# Mutating a nanobody against a GntR family regulator

The target, a GntR family regulatory protein from Kibdelosporangium aridum (possibly one domain): MVLPRALYERVADDLAARITFGDIPPGTWLPGERDLAREYAVSPQTVHKAVGLLFEWRLVRTVRTKGALVLSLHE

The starting nanobody, numbered sequentially along its chain: QVQLVESGGGLVQAGGSLRLSCAASGYIDSIFIMGWFRQAPGKEREGVAAMLLSPGLTLYADSVKGRFTISRDKGKNTVYLQMDSLKPEDTATYYCAALELVDGTGRRLHWGQGTQVTVSS

The predicted pose of the binder on its target:
């Protein structure tokens, strides 16, 4: 049986698509976690967990006090 | 050197199906995402579907969710795009893309030659 995806996983999936397809450009910062929480109508904690997945999936680097930076394209 | 070769394009009537394939070869060990983009004449290239090869997560553009399915073979050498319930708006050149992870801080993008998909009404 396929388990339901948690809210933070659904947020992460959507952000991953935006990053992977270029809607959030390489080498740019994600919107801040409060801004994302408003955009997705979820708690900031949910967004924080979602960003953690993006880091694990190698889509972003996290920079303490600054946020999450989408990995750059070389060449 | 990464080489991507697409196949499976063609002409199909609306409501029909096509299956695209993309075979990857060369130095592919650091490829961590494979996927499909498309470009119609006069339009910008847009993302369609992608797979994060670990953990196997599939990602779709909203316009194709529920109609298109990305998958891969056991060897990670070939990805497929099953396209069902095709619409004239899906007409485009479809490009395989692969993202190479470089030094953990960056990515390098590789493109295939493209395969034409034409959906007639």
């Amino acid at each position: 049986m396929v388990l339901p995806r948690a809210l933070y996983e659904r947020v992460a999936d959507d952000l991953a698509a935006r990053i992977t397809f270029g809607d959030i450009p390489p080498g740019t910062w994600l919107p801040g976690e409060r801004d994302l929480a408003r955009e997705y109508a979820v708690s900031p904690q949910t967004v924080h967990k979602a960003v953690g997945l993006l880091f694990e999936w190698r889509l972003v680097r996290t920079v303490r006090t600054k946020g999450a930076l989408v990995l750059s394209l070389h060449e | 050197q990464v080489q991507l070769v697409e196949s499976g394009g063609g002409l199909v009537q609306a409501g029909g199906s096509l299956r695209l394939s993309c075979a990857a070869s060369g130095y592919i060990d650091s490829i961590f995402i494979m996927g499909w983009f498309r470009q119609a004449p006069g339009k910008e290239r847009e993302g369609v579907a992608a797979m994060l090869l670990s953990p196997g997560l599939t990602l779709y553009a909203d316009s194709v969710k529920g109609r298109f399915t990305i998958s891969r073979d056991k060897g990670k050498n070939t990805v497929y795009l099953q396209m069902d319930s095709l619409k004239p708006e899906d007409t485009a050149t479809y490009y395989c893309a692969a993202l190479e992870l470089v030094d953990g801080t960056g990515r390098r993008l590789h493109w295939g030659q493209g395969t034409q998909v034409t959906v007639s009404s």

The target's site spans helix residues Ala16, Ala17, Thr20, Phe21 and Trp57, strand residue Arg61, and loops bearing Arg58 and Leu71 to Glu75. The binder's CDR2 and framework meet the helices, CDR1 reaches Arg58, and CDR3 follows the loops.

Nothing here is made or tested: structures and binding effects are computed. Each mutant is compared with the parent sequence, the best design so far, which carries forward until beaten.

## P55V

Q: Binder Pro55 in CDR2 rests against target Trp57. Is P55V predicted to retain less affinity than the parent sequence?

A: Yes, it retains less. Valine only grazes Trp57. Proline's rigid ring probably fits the indole better and steadies the loop.

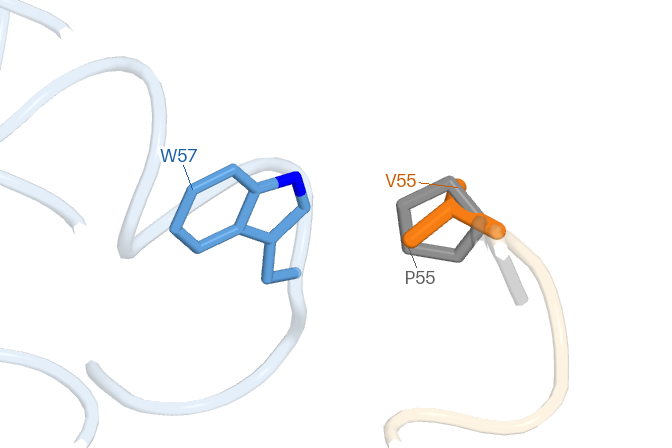
P55V beside target Trp57, with the old side chain gray, the new one orange and target residues blue. Throughout, dashed lines are the polar contacts of just the one model drawn; the text counts only contacts that most of the models share.

## F32Y

Q: Binder Phe32 in CDR1 lies against target Arg58. Is the modelled nanobody a worse binder after F32Y?

A: No, it binds better, and becomes the parent sequence. Tyrosine keeps the contact and hydrogen-bonds to the Arg58 backbone, so its added hydroxyl likely explains the gain.

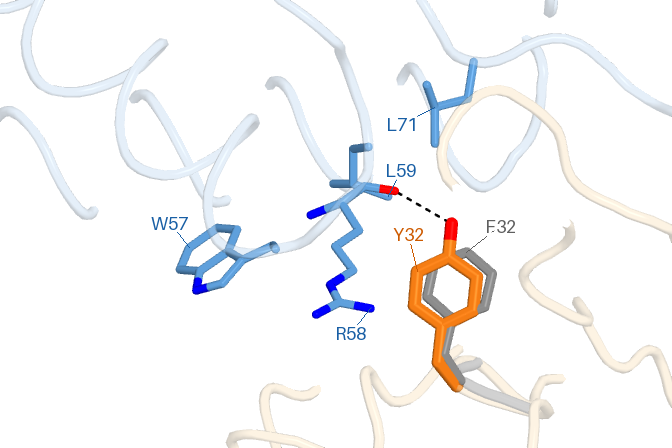
F32Y with target Trp57, Arg58, Leu59 and Leu71.

## L101D and D103N

Q: In CDR3, Leu101 touches target Arg58 and Asp103 skims target His74. Do L101D and D103N leave predicted binding intact?

A: Yes, essentially untouched. Asp101 forms a salt bridge with Arg58, Asn103 has no lasting contact, and binder Arg107 gains target Leu73. The charge pair may merely repay the lost hydrophobic contact.

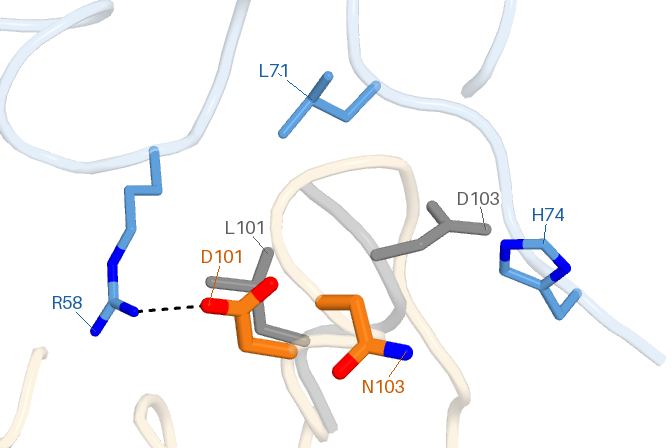
L101D and D103N with target Arg58, Leu71 and His74.

## R107K and R108Y

Q: In CDR3, Arg107 touches target Leu71, hydrogen-bonds to its backbone, and pairs backbone to backbone with target Ser72 and His74. Arg108 grazes target His74 and Glu75. Do R107K and R108Y lower predicted affinity?

A: Yes, the mutant retains less. Lys107 keeps the pairing and touches target Pro26, Leu71 and Leu73, but loses the Leu71 hydrogen bond. Tyr108 leans on His74 and Glu75. Either that lost bond or the lost charge near Glu75 could be responsible.

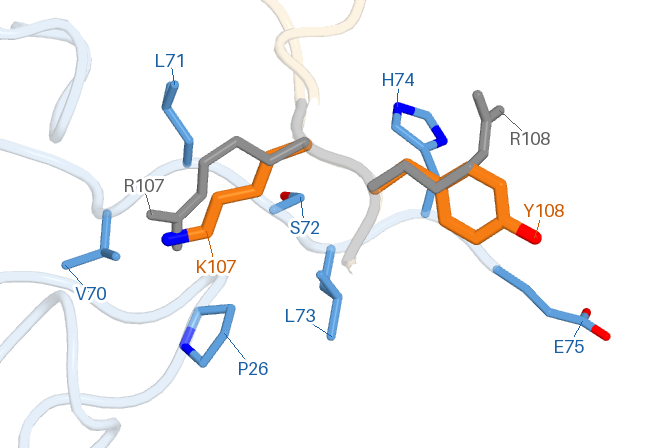
R107K and R108Y with target Pro26 and Leu71 to Glu75.

## I33P, L59G and R107F

Q: Binder Ile33 (CDR1) skims target Thr20 and Leu59, binder Leu59 (CDR2) covers target Ala16, Ala17 and Thr20, and Arg107 holds target Leu71, Ser72 and His74. Is a worse binder predicted after I33P, L59G and R107F?

A: Yes, far worse. No reliable pose emerges, so contacts cannot explain it. Glycine removes the side chain covering the helix, but any of the three could contribute.

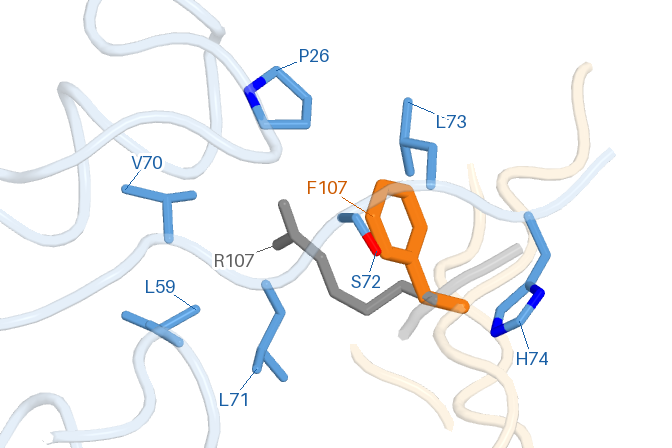
R107F, laid onto the earlier pose, with target Pro26 and Leu71 to His74.

## I33T, L59F and L109R

Q: Binder Ile33 and Leu59 meet target Thr20, and Leu109 in CDR3 touches target Leu73. Do I33T, L59F and L109R preserve modelled binding?

A: No, they impair it severely. Thr33 has no stable contact, and Phe59 touches target Asp13, Ala16, Ala17 and Phe21 but leaves Thr20. Arg109 still meets Leu73. The ring may fit poorly, or the charge may be unwelcome beside leucine.

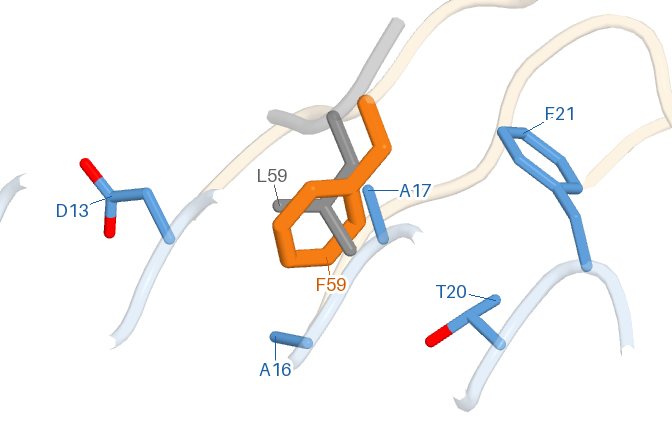
L59F with target Asp13, Ala16, Ala17, Thr20 and Phe21.

## L57W, T105Y and R107W

Q: Binder Leu57 (CDR2) touches target Trp57, Thr105 (CDR3) skims target Arg61, Leu71 and Ser72, and Arg107 binds the adjoining loop. Is less affinity expected with L57W, T105Y and R107W?

A: Yes, far less, and the pose changes. The binder's new Trp57 meets target Asp14, Tyr105 bonds through backbone to target Arg58, and Trp107 moves to target Trp57 and Leu59. The added bulk may not fit the original arrangement.

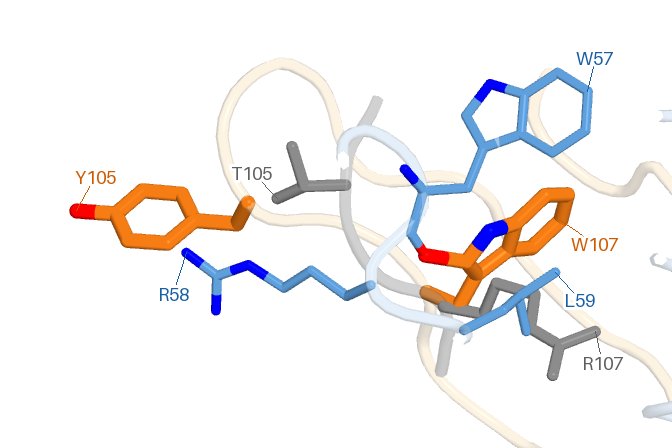
R107W and T105Y with target Trp57, Arg58 and Leu59, the old binder laid onto the new pose.

## Y32P, R107K and L109I

Q: Binder Tyr32 bonds to target Arg58, Arg107 pairs with target Ser72 and His74, and Leu109 touches target Leu73. Do Y32P, R107K and L109I make a worse predicted binder?

A: Yes, much worse. The pose shifts: Pro32 only brushes target Asp13, and Lys107 touches target Leu59 and Leu73 without backbone pairing. Ile109 keeps Leu73. Losing both the aromatic contact and the pairing plausibly loosens the complex.

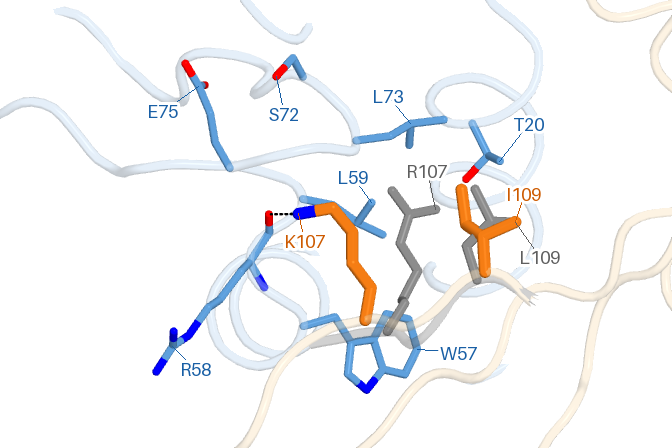
R107K and L109I with target Leu59, Ser72 and Leu73, the old binder laid onto the new pose.

## T105Y and R107I

Q: Binder Thr105 grazes target Arg61, and Arg107 hydrogen-bonds to target Leu71. Does predicted binding survive T105Y and R107I?

A: Yes, essentially untouched. Tyr105 settles against Arg61, while Ile107 touches target Leu71 and Leu73 and keeps the backbone pairing. New packing may offset the lost Leu71 hydrogen bond.

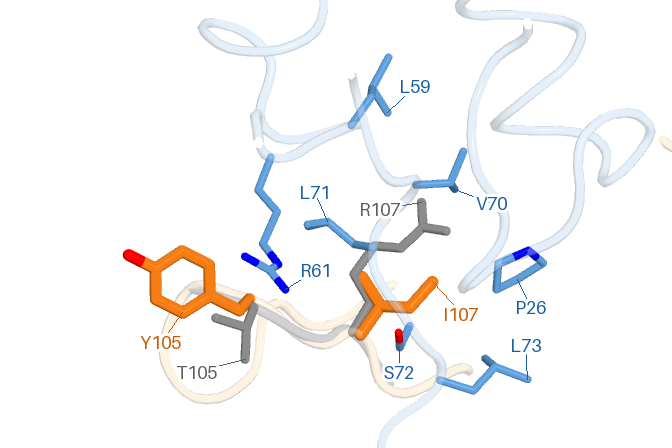
R107I and T105Y with target Arg61 and Leu71 to Leu73.

## G106T and R107Q

Q: In CDR3, Gly106 skims target Ser72 and His74, and Arg107 bonds to both and to Leu71. Do G106T and R107Q reduce computed affinity?

A: No, the mutant holds more and becomes the parent sequence. Thr106 lies against Ser72 and His74, Gln107 preserves arginine's hydrogen bonds, and binder Arg108 now bonds to His74. A neutral donor may suit these leucine-lined surroundings, though neither mutation is isolated.

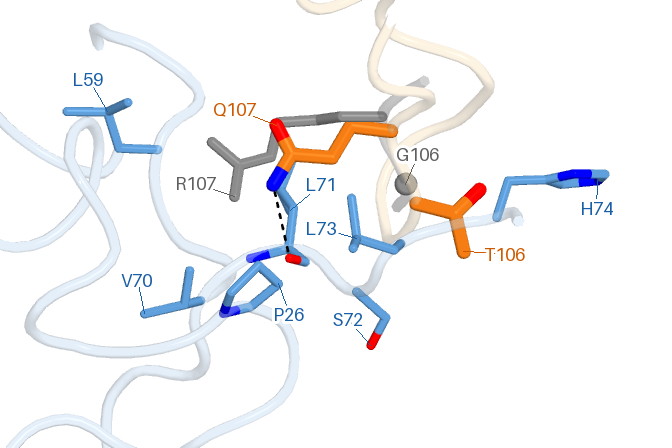
G106T and R107Q with target Pro26 and Leu71 to His74.

## I33T, L57F and L59Y

Q: Binder Ile33 grazes target Thr20, Leu57 touches target Trp57, and Leu59 covers target Ala16, Ala17 and Thr20. Is binding predicted to worsen after I33T, L57F and L59Y?

A: Yes, greatly, and no trustworthy pose remains to show why. The aromatic rings may crowd the helices, although I33T could also matter.

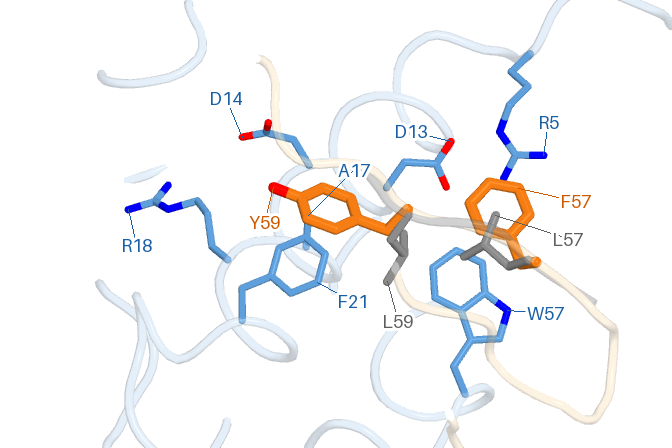
L59Y and L57F, laid onto the earlier pose, with target Ala17, Phe21 and Trp57.

## Y32K, V102T and T106I

Q: Binder Tyr32 holds target Arg58, while Val102 and Thr106 in CDR3 touch target His74. Do Y32K, V102T and T106I leave modelled binding intact?

A: No, they badly impair it, leaving the pose uncertain. Lysine might repel Arg58, but the effects cannot be separated.

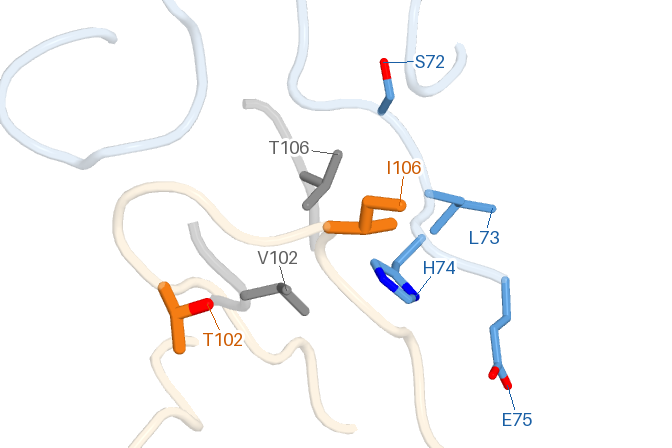
T106I and V102T, laid onto the earlier pose, with target Ser72 to Glu75.

## L59V and T106I

Q: Binder Leu59 covers target Ala16, Ala17 and Thr20, and Thr106 touches target Ser72 and His74. Is less affinity predicted with L59V and T106I?

A: Yes, far less, with no dependable pose. Valine may be too short to cover the helix, but T106I, shared with the previous mutant, is also a suspect.

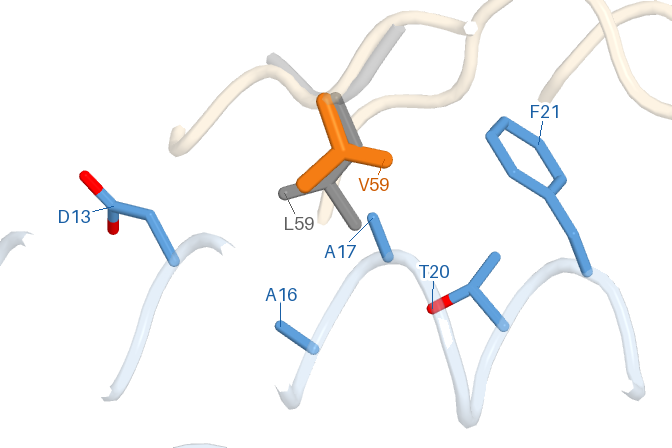
L59V with target Asp13, Ala16, Ala17, Thr20 and Phe21.

## D103S

Q: Binder Asp103 in CDR3 now has no lasting target contact. Does D103S make a worse predicted binder?

A: No, it binds about the same. Serine makes no lasting contact either, so this side chain probably matters little.

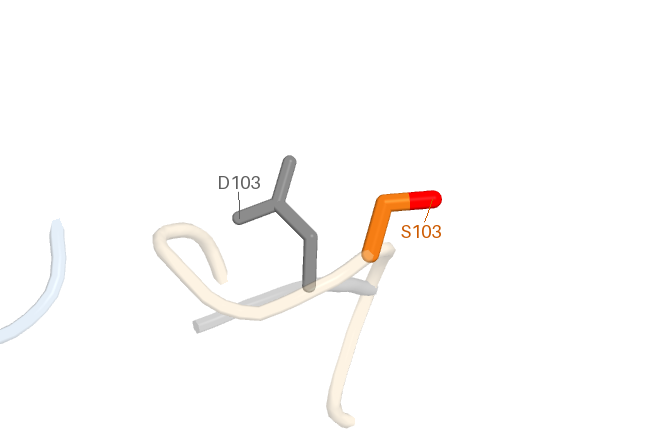
D103S, with no target residue close enough to draw.

## Y32T and L52I

Q: Binder Tyr32 bonds to target Arg58, and Leu52 in CDR2 touches target Trp57. Do Y32T and L52I preserve predicted binding?

A: No, they impair it sharply. Thr32 touches Arg58 without the hydrogen bond, and Ile52 meets target Trp57 and Leu59. Binder Phe37 trades target Phe21 for Leu73, and Val102 loses target His74. The missing ring or altered branching may unsettle the whole interface.

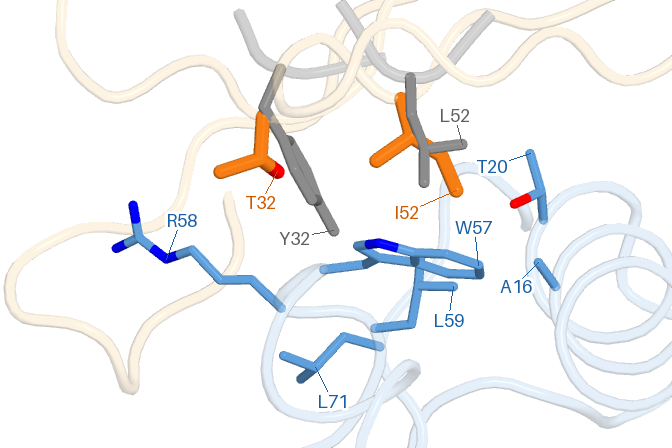
L52I and Y32T with target Trp57, Arg58 and Leu59.

## L99F, V102L and T106G

Q: In CDR3, Leu99 lacks a stable contact, Val102 touches target His74, and Thr106 touches target Ser72 and His74. Do L99F, V102L and T106G lower predicted affinity?

A: No, the mutant holds more and becomes the parent sequence. Phe99 and binder Ile33 engage target Thr20, Leu102 keeps His74, and Gly106 only skims the loop. Binder Gln107 gains target Leu73, Arg108 switches from His74 to the target Glu75 backbone, and Tyr32 loses its hydrogen bond. Fuller hydrophobic packing may outweigh the losses, though no single mutation can take credit.

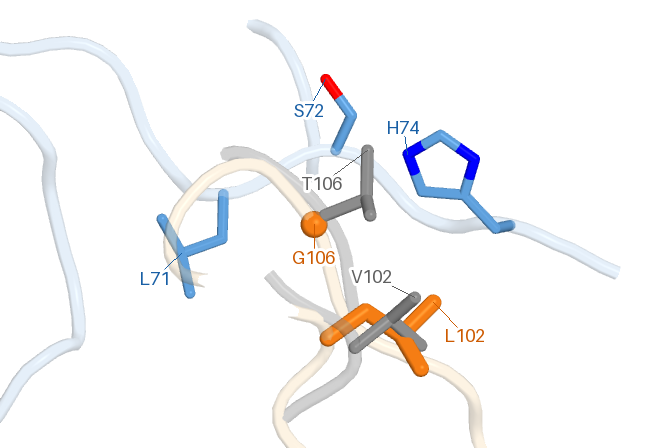
T106G and V102L with target Leu71, Ser72 and His74.

## L109I

Q: Binder Leu109 rests on target Leu73. Is the modelled nanobody a worse binder after L109I?

A: No, it binds about the same. Isoleucine keeps the contact, suggesting that either hydrophobic shape serves.

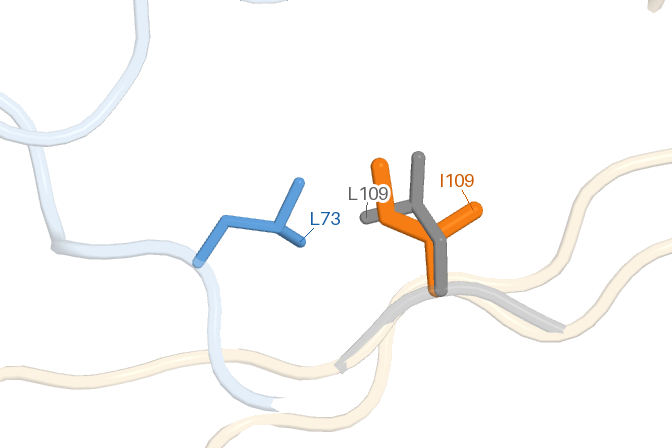
L109I with target Leu73.

## L57I

Q: Binder Leu57 lies against target Trp57. Does L57I leave predicted binding intact?

A: Yes, essentially untouched. Isoleucine still meets the indole, and binder Leu52 gains target Leu59. Similar size and hydrophobicity likely explain the tolerance.

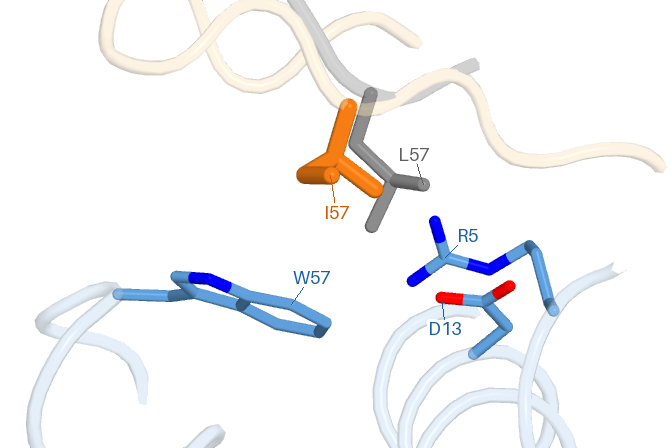
L57I with target Arg5, Asp13 and Trp57.

## F99Q and R108G

Q: Binder Phe99 touches target Thr20, and Arg108 bonds to the target Glu75 backbone. Is less affinity expected with F99Q and R108G?

A: Yes, far less. Gln99 moves to target Leu73, Gly108 has no stable contact, and binder Gln107 loses its bonds to target Leu71 and Ser72. A missing ring and a more flexible backbone may together displace CDR3.

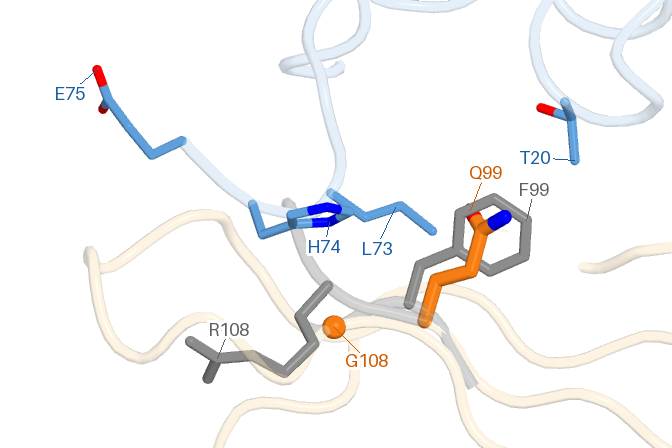
F99Q and R108G with target Thr20 and Leu73 to Glu75.

## What this target wants

The best design carries F32Y, L99F, V102L and R107Q, with position 106 back to glycine. It has a confidently modelled interface and is predicted to bind far better than the start.

Its sequence: QVQLVESGGGLVQAGGSLRLSCAASGYIDSIYIMGWFRQAPGKEREGVAAMLLSPGLTLYADSVKGRFTISRDKGKNTVYLQMDSLKPEDTATYYCAAFELLDGTGQRLHWGQGTQVTVSS

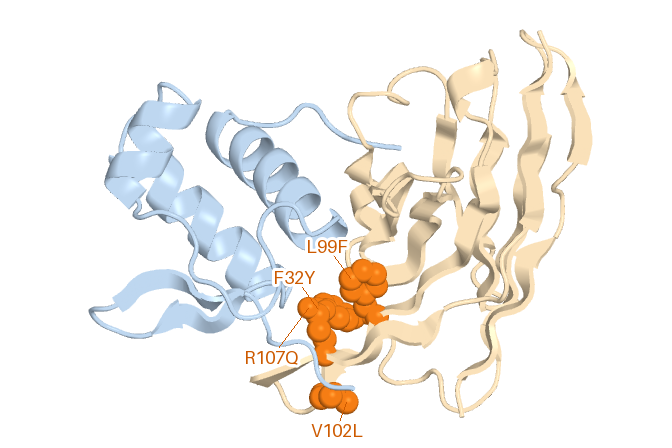
The final complex, target pale blue and binder pale orange, with side chains that differ from the start as orange spheres.

Against the target's helices, the predictions favor hydrophobic side chains. Binder Leu52, Pro55 and leucine or isoleucine at 57 meet Trp57, while binder Phe37 and Ala50 meet Phe21. Binder Leu59 covers Ala16, Ala17 and Thr20, joined at Thr20 by binder Ile33 and Phe99.

At target Arg58 they favor an aromatic at binder position 32, preferably tyrosine, with leucine or aspartate at 101. Along target Leu71 to Glu75 they favor backbone pairing from binder Gln107, supported by Leu102, Arg108 and leucine or isoleucine at 109. Binder position 103 appears tolerant.

The predictions argue against valine at binder position 55. They also discourage replacing binder Ile33, Leu59 or Arg108, removing the ring at 32, and placing aromatics at 57 or 107, although each of those changes appears only alongside other mutations.